Biochemist: The target is Mini-ribonuclease 3, an RNA-processing enzyme from Bacillota. Its sequence is: MLTTKKPSQFSPLALAYIGDGVYELFVRTRIIEEHENLPANKLHKKTVQYVKAHAQSNSIDAMLEHMTDDETAVYKRGRNAKSNTVPKNANMTEYRRATGFEALIGFLYLSGETERLDTLMNIAYENALDNN

The starting 71-residue minibinder is: ENFLDASPEIFELLYELTKTMRFIADGDISDEDREDNREEAFKIFKKAVKLIREEGFHLMAALVILYYYNN

This is the structural model for those sequences.
């Protein structure tokens, strides 16, 4: 990375924007590995099941006991970030938790913490969907 | 020139755009809420592209346009 900023200098929403892309790439990769020959529209629909705010809220619940204090602090900064625009009628608790989740992913990515990132994204993926 | 050094407002607009469009794609909202959020997404999109271009990130602006019209 040729940026002039340390990861801690990015705003929580900038971190979340980066984290959204990182996690979506991870999810799409996992889905392709698990579901051979999906048409592109089904890949997109299945990806949304994992990356929507409700699923990411489930994911962070499972991640909390595995997170360091520093990682938890980054999550809380993202969760508590003030946004100028949120989707109309969104579940705000889930939206904010999802923002915290993505801020943490973005932070770990920009920090080069590849092993932590892989560990936490696998926990997130395995715990994203509602139980039957 | 590194897009990661772009102003924080650009990232905030892009994040808000992405989350709004993902909410629209979730199948459980009413037609009224979907249309209201489409209107909001367009406003965010226009602001983001304008500011990205003003800061000189023309490739990123093109990518955001492609993203918007393919979702």
């Amino acid at each position: 990375m040729l940026t002039t900023k340390k990861p801690s200098q990015f705003s929580p929403l900038a971190l979340a924007y980066i984290g959204d892309g990182v996690y979506e790439l991870f999810v799409r990769t996992r889905i392709i590995e698990e579901h051979e020959n999906l048409p592109a529209n089904k890949l997109h629909k299945k990806t949304v099941q994992y990356v929507k705010a409700h699923a990411q809220s489930n994911s962070i619940d499972a991640m909390l006991e595995h997170m360091t204090d520093d990682e938890t602090a980054v999550y809380k900064r993202g969760r508590n970030a003030k946004s100028n625009t949120v989707p109309k009628n969104a579940n705000m608790t889930e939206y904010r938790r999802a923002t915290g989740f993505e801020a943490l992913i973005g932070f770990l990515y920009l920090s080069g913490e590849t092993e932590r990132l892989d560990t936490l994204m696998n926990i997130a993926y395995e715990n994203a969907l509602d139980n039957n | 020139e590194n897009f990661l050094d772009a102003s924080p407002e650009i990232f905030e607009l892009l994040y808000e755009l992405t989350k709004t469009m993902r909410f629209i794609a979730d199948g459980d909202i009413s037609d009224e809420d979907r249309e209201d959020n489409r209107e909001e997404a367009f406003k965010i999109f226009k602001k983001a592209v304008k500011l990205i271009r003003e800061e000189g990130f023309h490739l990123m602006a093109a990518l955001v346009i492609l993203y918007y019209y393919n979702n």

Where does it sit?

Structural biologist: Its first helix lies across a hydrophobic patch at target Leu13 and Tyr17 and an acidic cluster of Asp20, Glu24 and Glu102. It also touches the target's N-terminal tail and the loop around Pro87. All structures and binding effects here are computed, not measured.

Biochemist: Call the best design at each point the parent sequence. Does the binder edit L14I sacrifice binding strength?

Structural biologist: Yes, predicted strength falls, so Leu14 stays. Both side chains reach from the first helix to target Tyr17, but the binder's N-terminal loop loses contacts with target Phe10 and Thr4. Isoleucine's branch near the backbone may shift the fit.

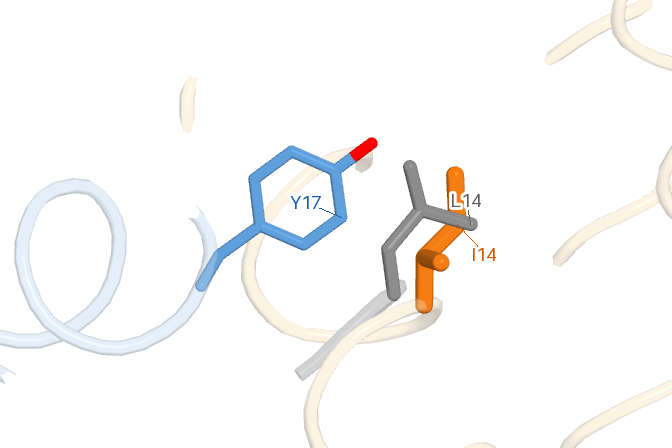
L14I beside target Tyr17, with the old side chain gray, the new one orange and target residues blue. In every panel, a dashed line is a polar contact in that particular model; the text goes by what most predictions agree on, which may be fewer bonds.

Biochemist: How do L4E, Y15V and T20H together affect the thermodynamic favourability of binding?

Structural biologist: It is predicted to be about the same, so none is kept. Binder Val15 lacks tyrosine's hydrogen bonds to target Thr99 and Glu102. Binder Glu4 trades some hydrophobic packing for hydrogen bonds to the target's tail, and His20 bonds to the target's Val86 backbone. Gains may offset losses.

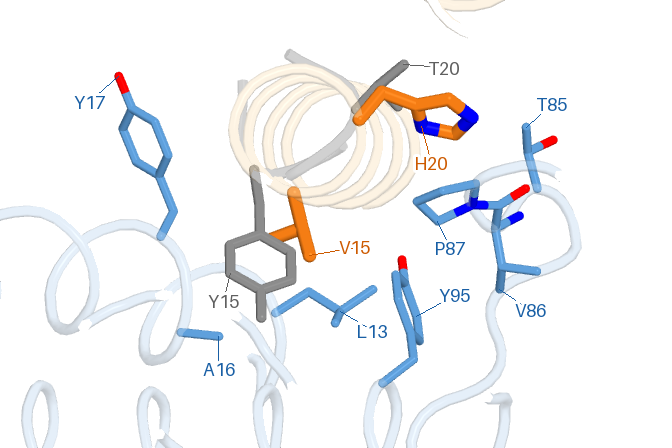
Y15V and T20H near target Leu13, Tyr17, Val86 and Pro87.

Biochemist: Can I order E12Q without worrying about losing binding?

Structural biologist: Yes, binding is predicted to improve, and this design becomes the parent sequence. Both side chains lie against target Leu13, so the contacts don't explain the gain. Perhaps a neutral amide suits that hydrophobic neighbour better than a negative charge.

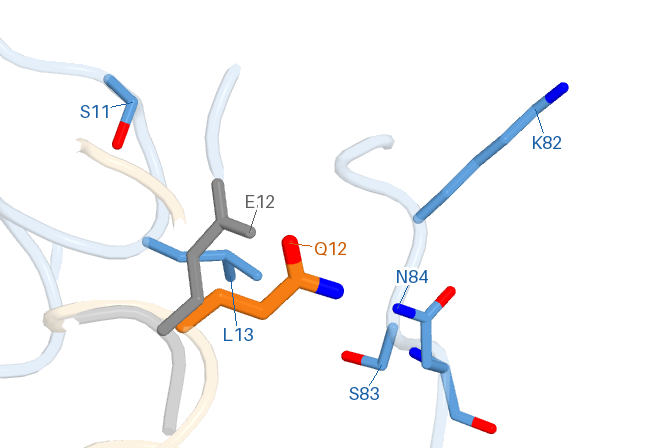
E12Q near target Leu13, Ser83 and Asn84.

Biochemist: Would Q12K outcompete that parent sequence for the target?

Structural biologist: Plausibly not; they are modelled as evenly matched, and Gln12 stays. Lysine keeps the contact with target Leu13 and also reaches Asn84, to no evident benefit.

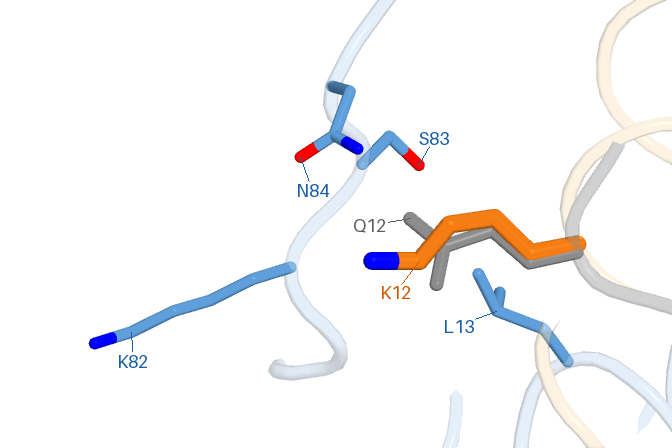
Q12K beside target Leu13 and Asn84.

Biochemist: Does F11R sacrifice binding strength?

Structural biologist: Yes, the predicted loss is large. Binder Phe11, in the first helix, rests on target Ala14 and Tyr17, where burying a charge is probably costly. The arginine design can't be placed reliably, so its contacts are unknown.

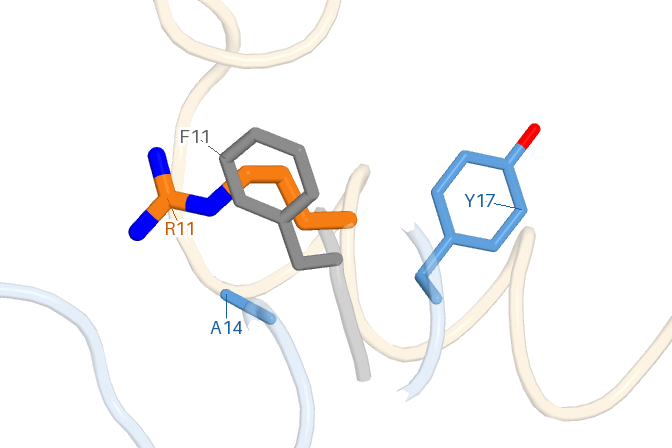
F11R with target Ala14 and Tyr17.

Biochemist: What happens to the favourability of binding with R22K and F23Y?

Structural biologist: It is essentially unaffected in the predictions, so the parent sequence stands. At binder position 22, lysine preserves all three salt bridges to the acidic cluster. Binder Tyr23 retains the ring's packing against target Pro87 and Ala90, adding a hydrogen bond to the Lys88 backbone.

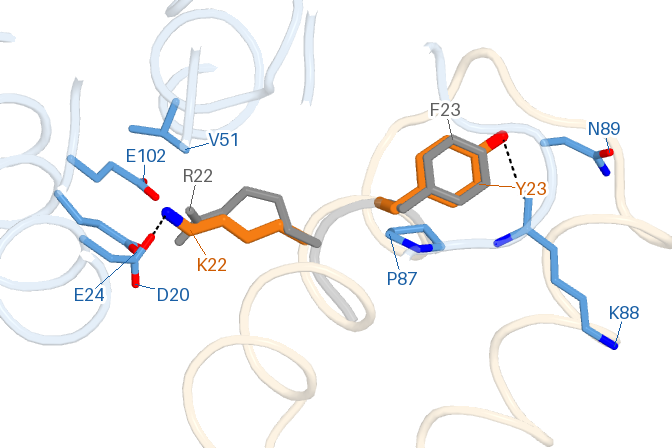
R22K and F23Y with target Asp20, Glu24, Pro87, Lys88 and Glu102.

Biochemist: Can I order Q12F without risking binding?

Structural biologist: No, binding is expected to drop sharply. Phenylalanine still meets target Leu13 and adds Ser83, so the contacts offer no clear cause. A rigid, bulky ring may fit poorly beside that polar loop.

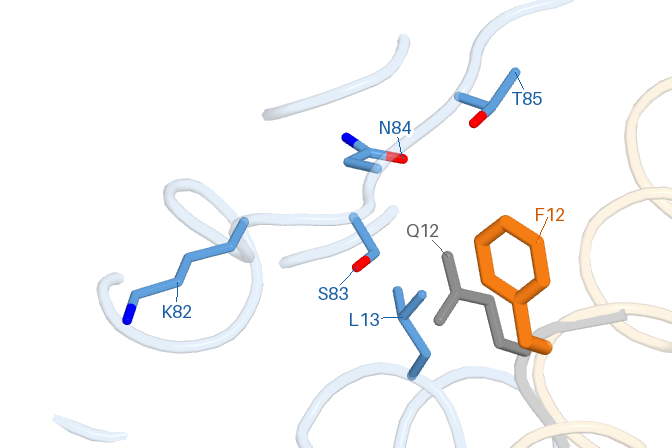
Q12F near target Leu13 and Ser83.

Biochemist: Would D33L outcompete the parent sequence?

Structural biologist: Probably not; the prediction is a tie, so Asp33 remains. This second-helix residue gives up a hydrogen bond to target Asn89, while leucine leans on both Lys88 and Asn89, perhaps an even exchange.

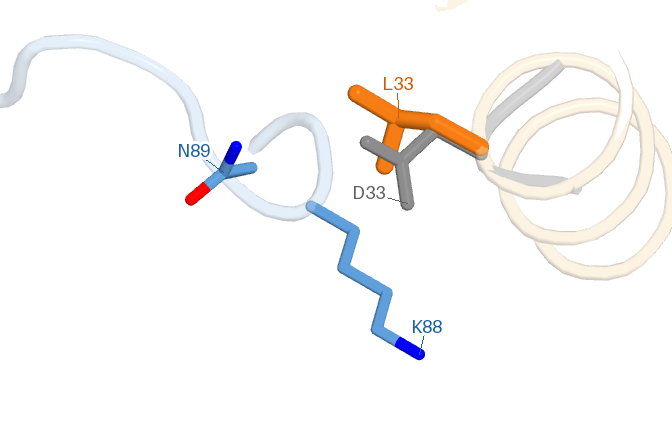
D33L beside target Lys88 and Asn89.

Biochemist: Does F11W cost binding strength?

Structural biologist: Yes, modelled binding weakens. Tryptophan covers target Ala14 and Tyr17 as phenylalanine does, but binder Arg22 loses its salt bridge to target Glu102. The larger ring may nudge the helix out of place.

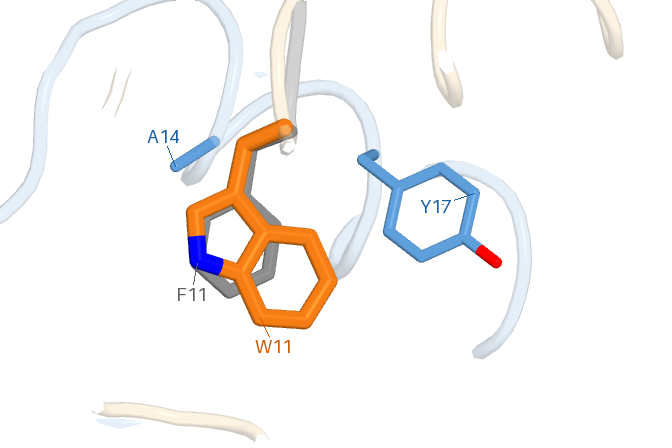
F11W with target Ala14 and Tyr17.

Biochemist: How is thermodynamic favourability affected by E40I with L59K?

Structural biologist: It is predicted to go up, and both edits join the parent sequence. Binder position 40, in the second helix, only grazes the target loop before and after, and position 59, in the third, makes no lasting contact. Binder Asp36 gains a salt bridge to target Lys88, which may help, but neither edit can be credited alone.

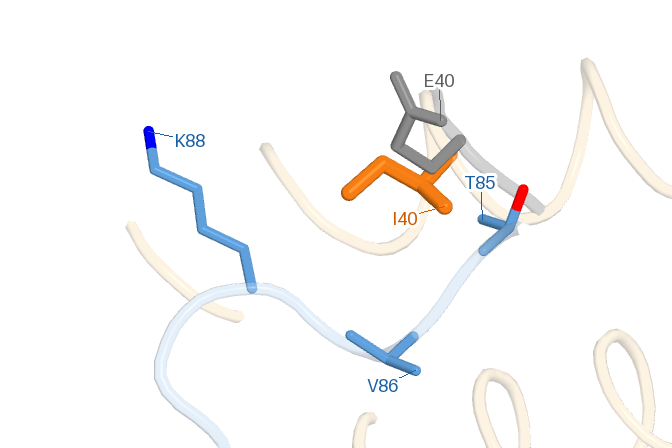
E40I near target Thr85, Val86 and Lys88.

Biochemist: Can I order R22Q without worrying about binding?

Structural biologist: Yes, binding is expected to hold steady, though the edit isn't carried forward. Three salt bridges and a contact with target Val51 give way to one hydrogen bond with target Asp20. Those bridges may barely repay the cost of stripping water from the charges.

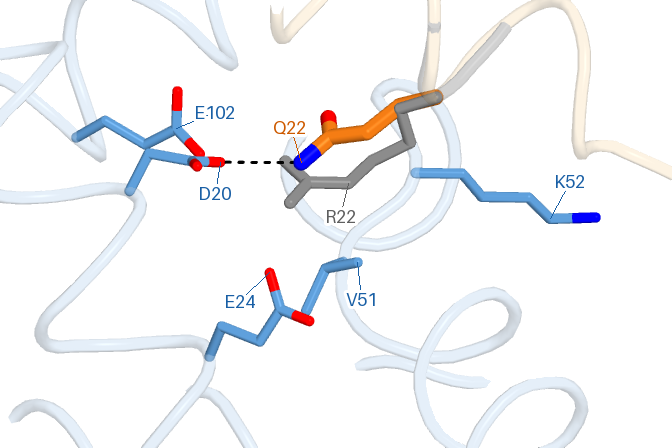
R22Q with target Asp20, Glu24, Val51 and Glu102.

Biochemist: Would a design with E16D and F23L outcompete the parent sequence?

Structural biologist: No, it is predicted to lose by a wide margin. Binder Glu16 hydrogen-bonds to the backbone of target Asn84 and Thr85, whereas the shorter aspartate bonds to Ser83. Binder Leu23 keeps target Pro87 but loses Ala90, and salt bridges to target Lys52 and Glu102 disappear. Either edit, or both, could be responsible.

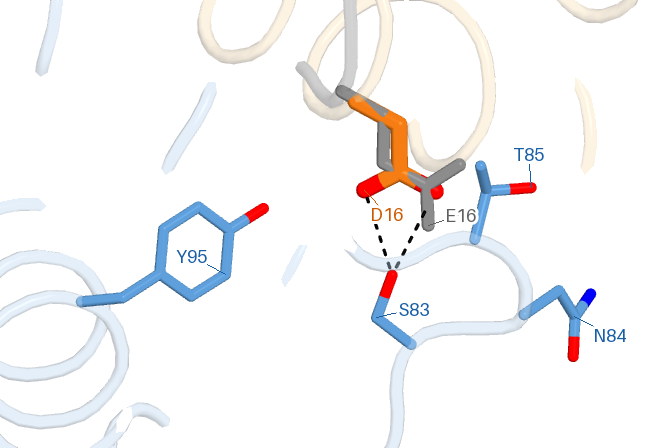
E16D beside target Ser83, Asn84 and Thr85.

Biochemist: Does pairing Q12K with E55R sacrifice strength?

Structural biologist: No, computed strength is preserved, and the parent sequence is unchanged. Binder Lys12 adds hydrogen bonds to target Asn84 and the Lys82 backbone, while binder Asp5 loses bonds to the target's tail. Binder position 55 has no stable contact either way.

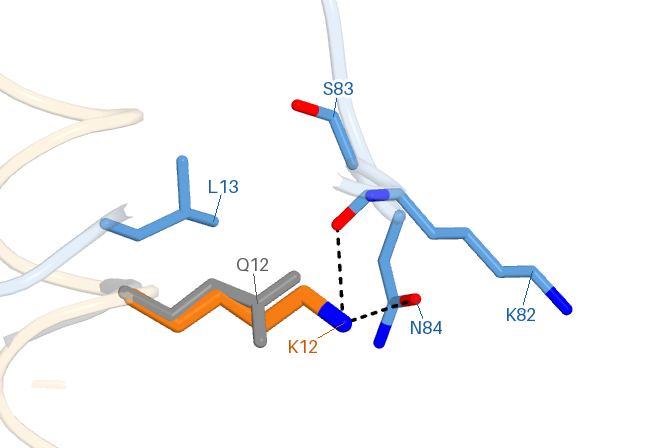
Q12K with target Leu13, Lys82, Ser83 and Asn84.

Biochemist: How does Q12K alone affect favourability in this parent sequence?

Structural biologist: Predicted favourability hardly moves, so Gln12 stays. Like glutamine, lysine touches only target Leu13 here, and binder Glu16 loses its packing against target Asn84.

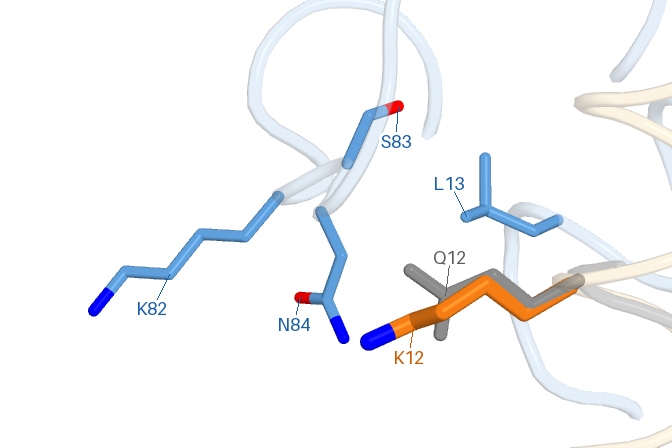
Q12K near target Leu13 and Asn84.

Biochemist: Can I order E16Q with K19W and not lose binding?

Structural biologist: No, binding is predicted to drop. Binder Trp19 touches more of the target, including Gln56 and Ala98, but replaces lysine's salt bridge to target Glu102 with a hydrogen bond. Binder Gln16 swaps target Asn84 for Ser83, and binder Arg22 and Asp26 each lose a salt bridge. The extra packing apparently doesn't compensate.

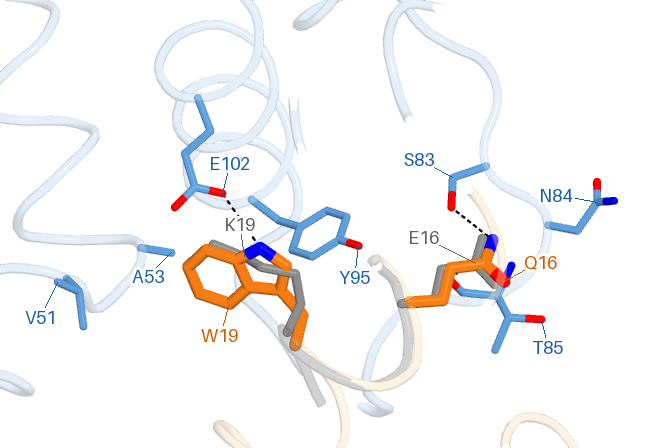
K19W and E16Q with target Ser83, Thr85, Tyr95 and Glu102.

Biochemist: Would Q12K, T20I and M60Y together outcompete the parent sequence?

Structural biologist: Yes, plausibly, according to the predictions, and all three are kept. Binder Ile20 settles against target Pro87, which threonine only brushes. Binder Tyr60 hydrogen-bonds from the third helix to target Tyr17, where methionine has no regular contact, and binder Lys12 bonds to target Asn84. Since Q12K alone is neutral, the gain probably involves one or both of the others.

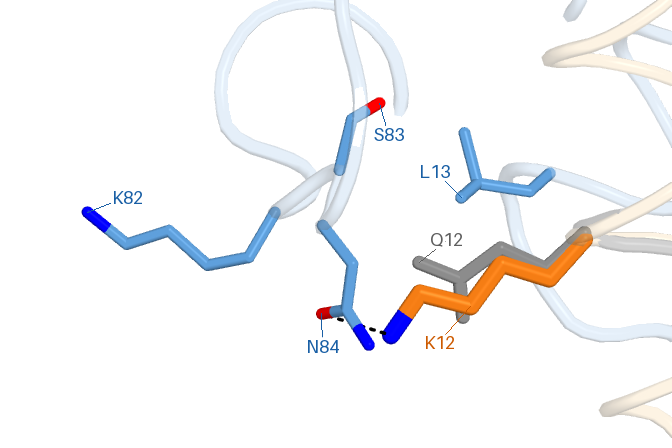
Q12K beside target Leu13, Ser83 and Asn84.

Biochemist: Does N2L sacrifice binding strength?

Structural biologist: No, predicted strength improves, and the edit is kept. In the binder's N-terminal loop, asparagine hydrogen-bonds to the backbone of target Leu2. Leucine gives that up, keeps target Thr3 and gains Met1, while binder Leu4 now meets target Leu2. Hydrophobic packing seems to suit the tip of this tail.

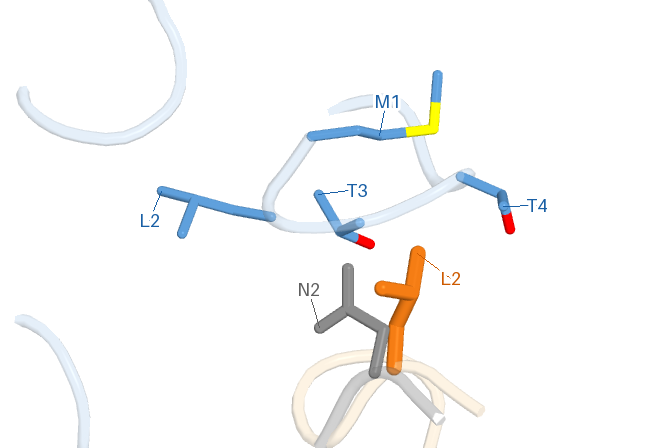
N2L with target Met1, Leu2 and Thr3.

Biochemist: Which design is best overall?

Structural biologist: That one, with predicted binding far better than at the start and a confidently modelled interface. It carries N2L, E12K, T20I, E40I, L59K and M60Y: ELFLDASPEIFKLLYELTKIMRFIADGDISDEDREDNREIAFKIFKKAVKLIREEGFHKYAALVILYYYNN

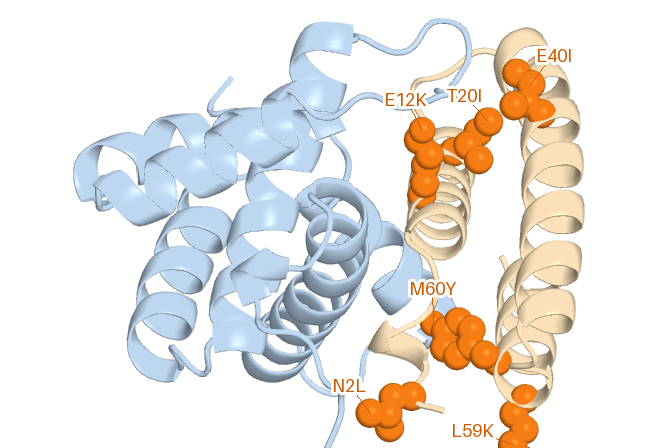
The final complex, with the target pale blue, the binder pale orange and side chains that differ from the start as orange spheres.

Biochemist: What does this target want from a binder?

Structural biologist: The predictions favour a helix presenting Phe11 and Leu14 to target Tyr17, with glutamine or lysine at binder position 12. They support keeping binder Glu16 for the target loop's backbone, Lys19 for target Glu102, and an aromatic residue at 23 for target Pro87, although that evidence comes from combined edits. Binder positions 22 and 33 tolerate losing their charges.

They also favour leucine at binder position 2 against the target's tail and, as groups, binder Ile40 with Lys59, and Ile20 with Tyr60 and Lys12. They argue against arginine or tryptophan at 11, phenylalanine or glutamate at 12, isoleucine at 14, and the pairs E16D with F23L and E16Q with K19W.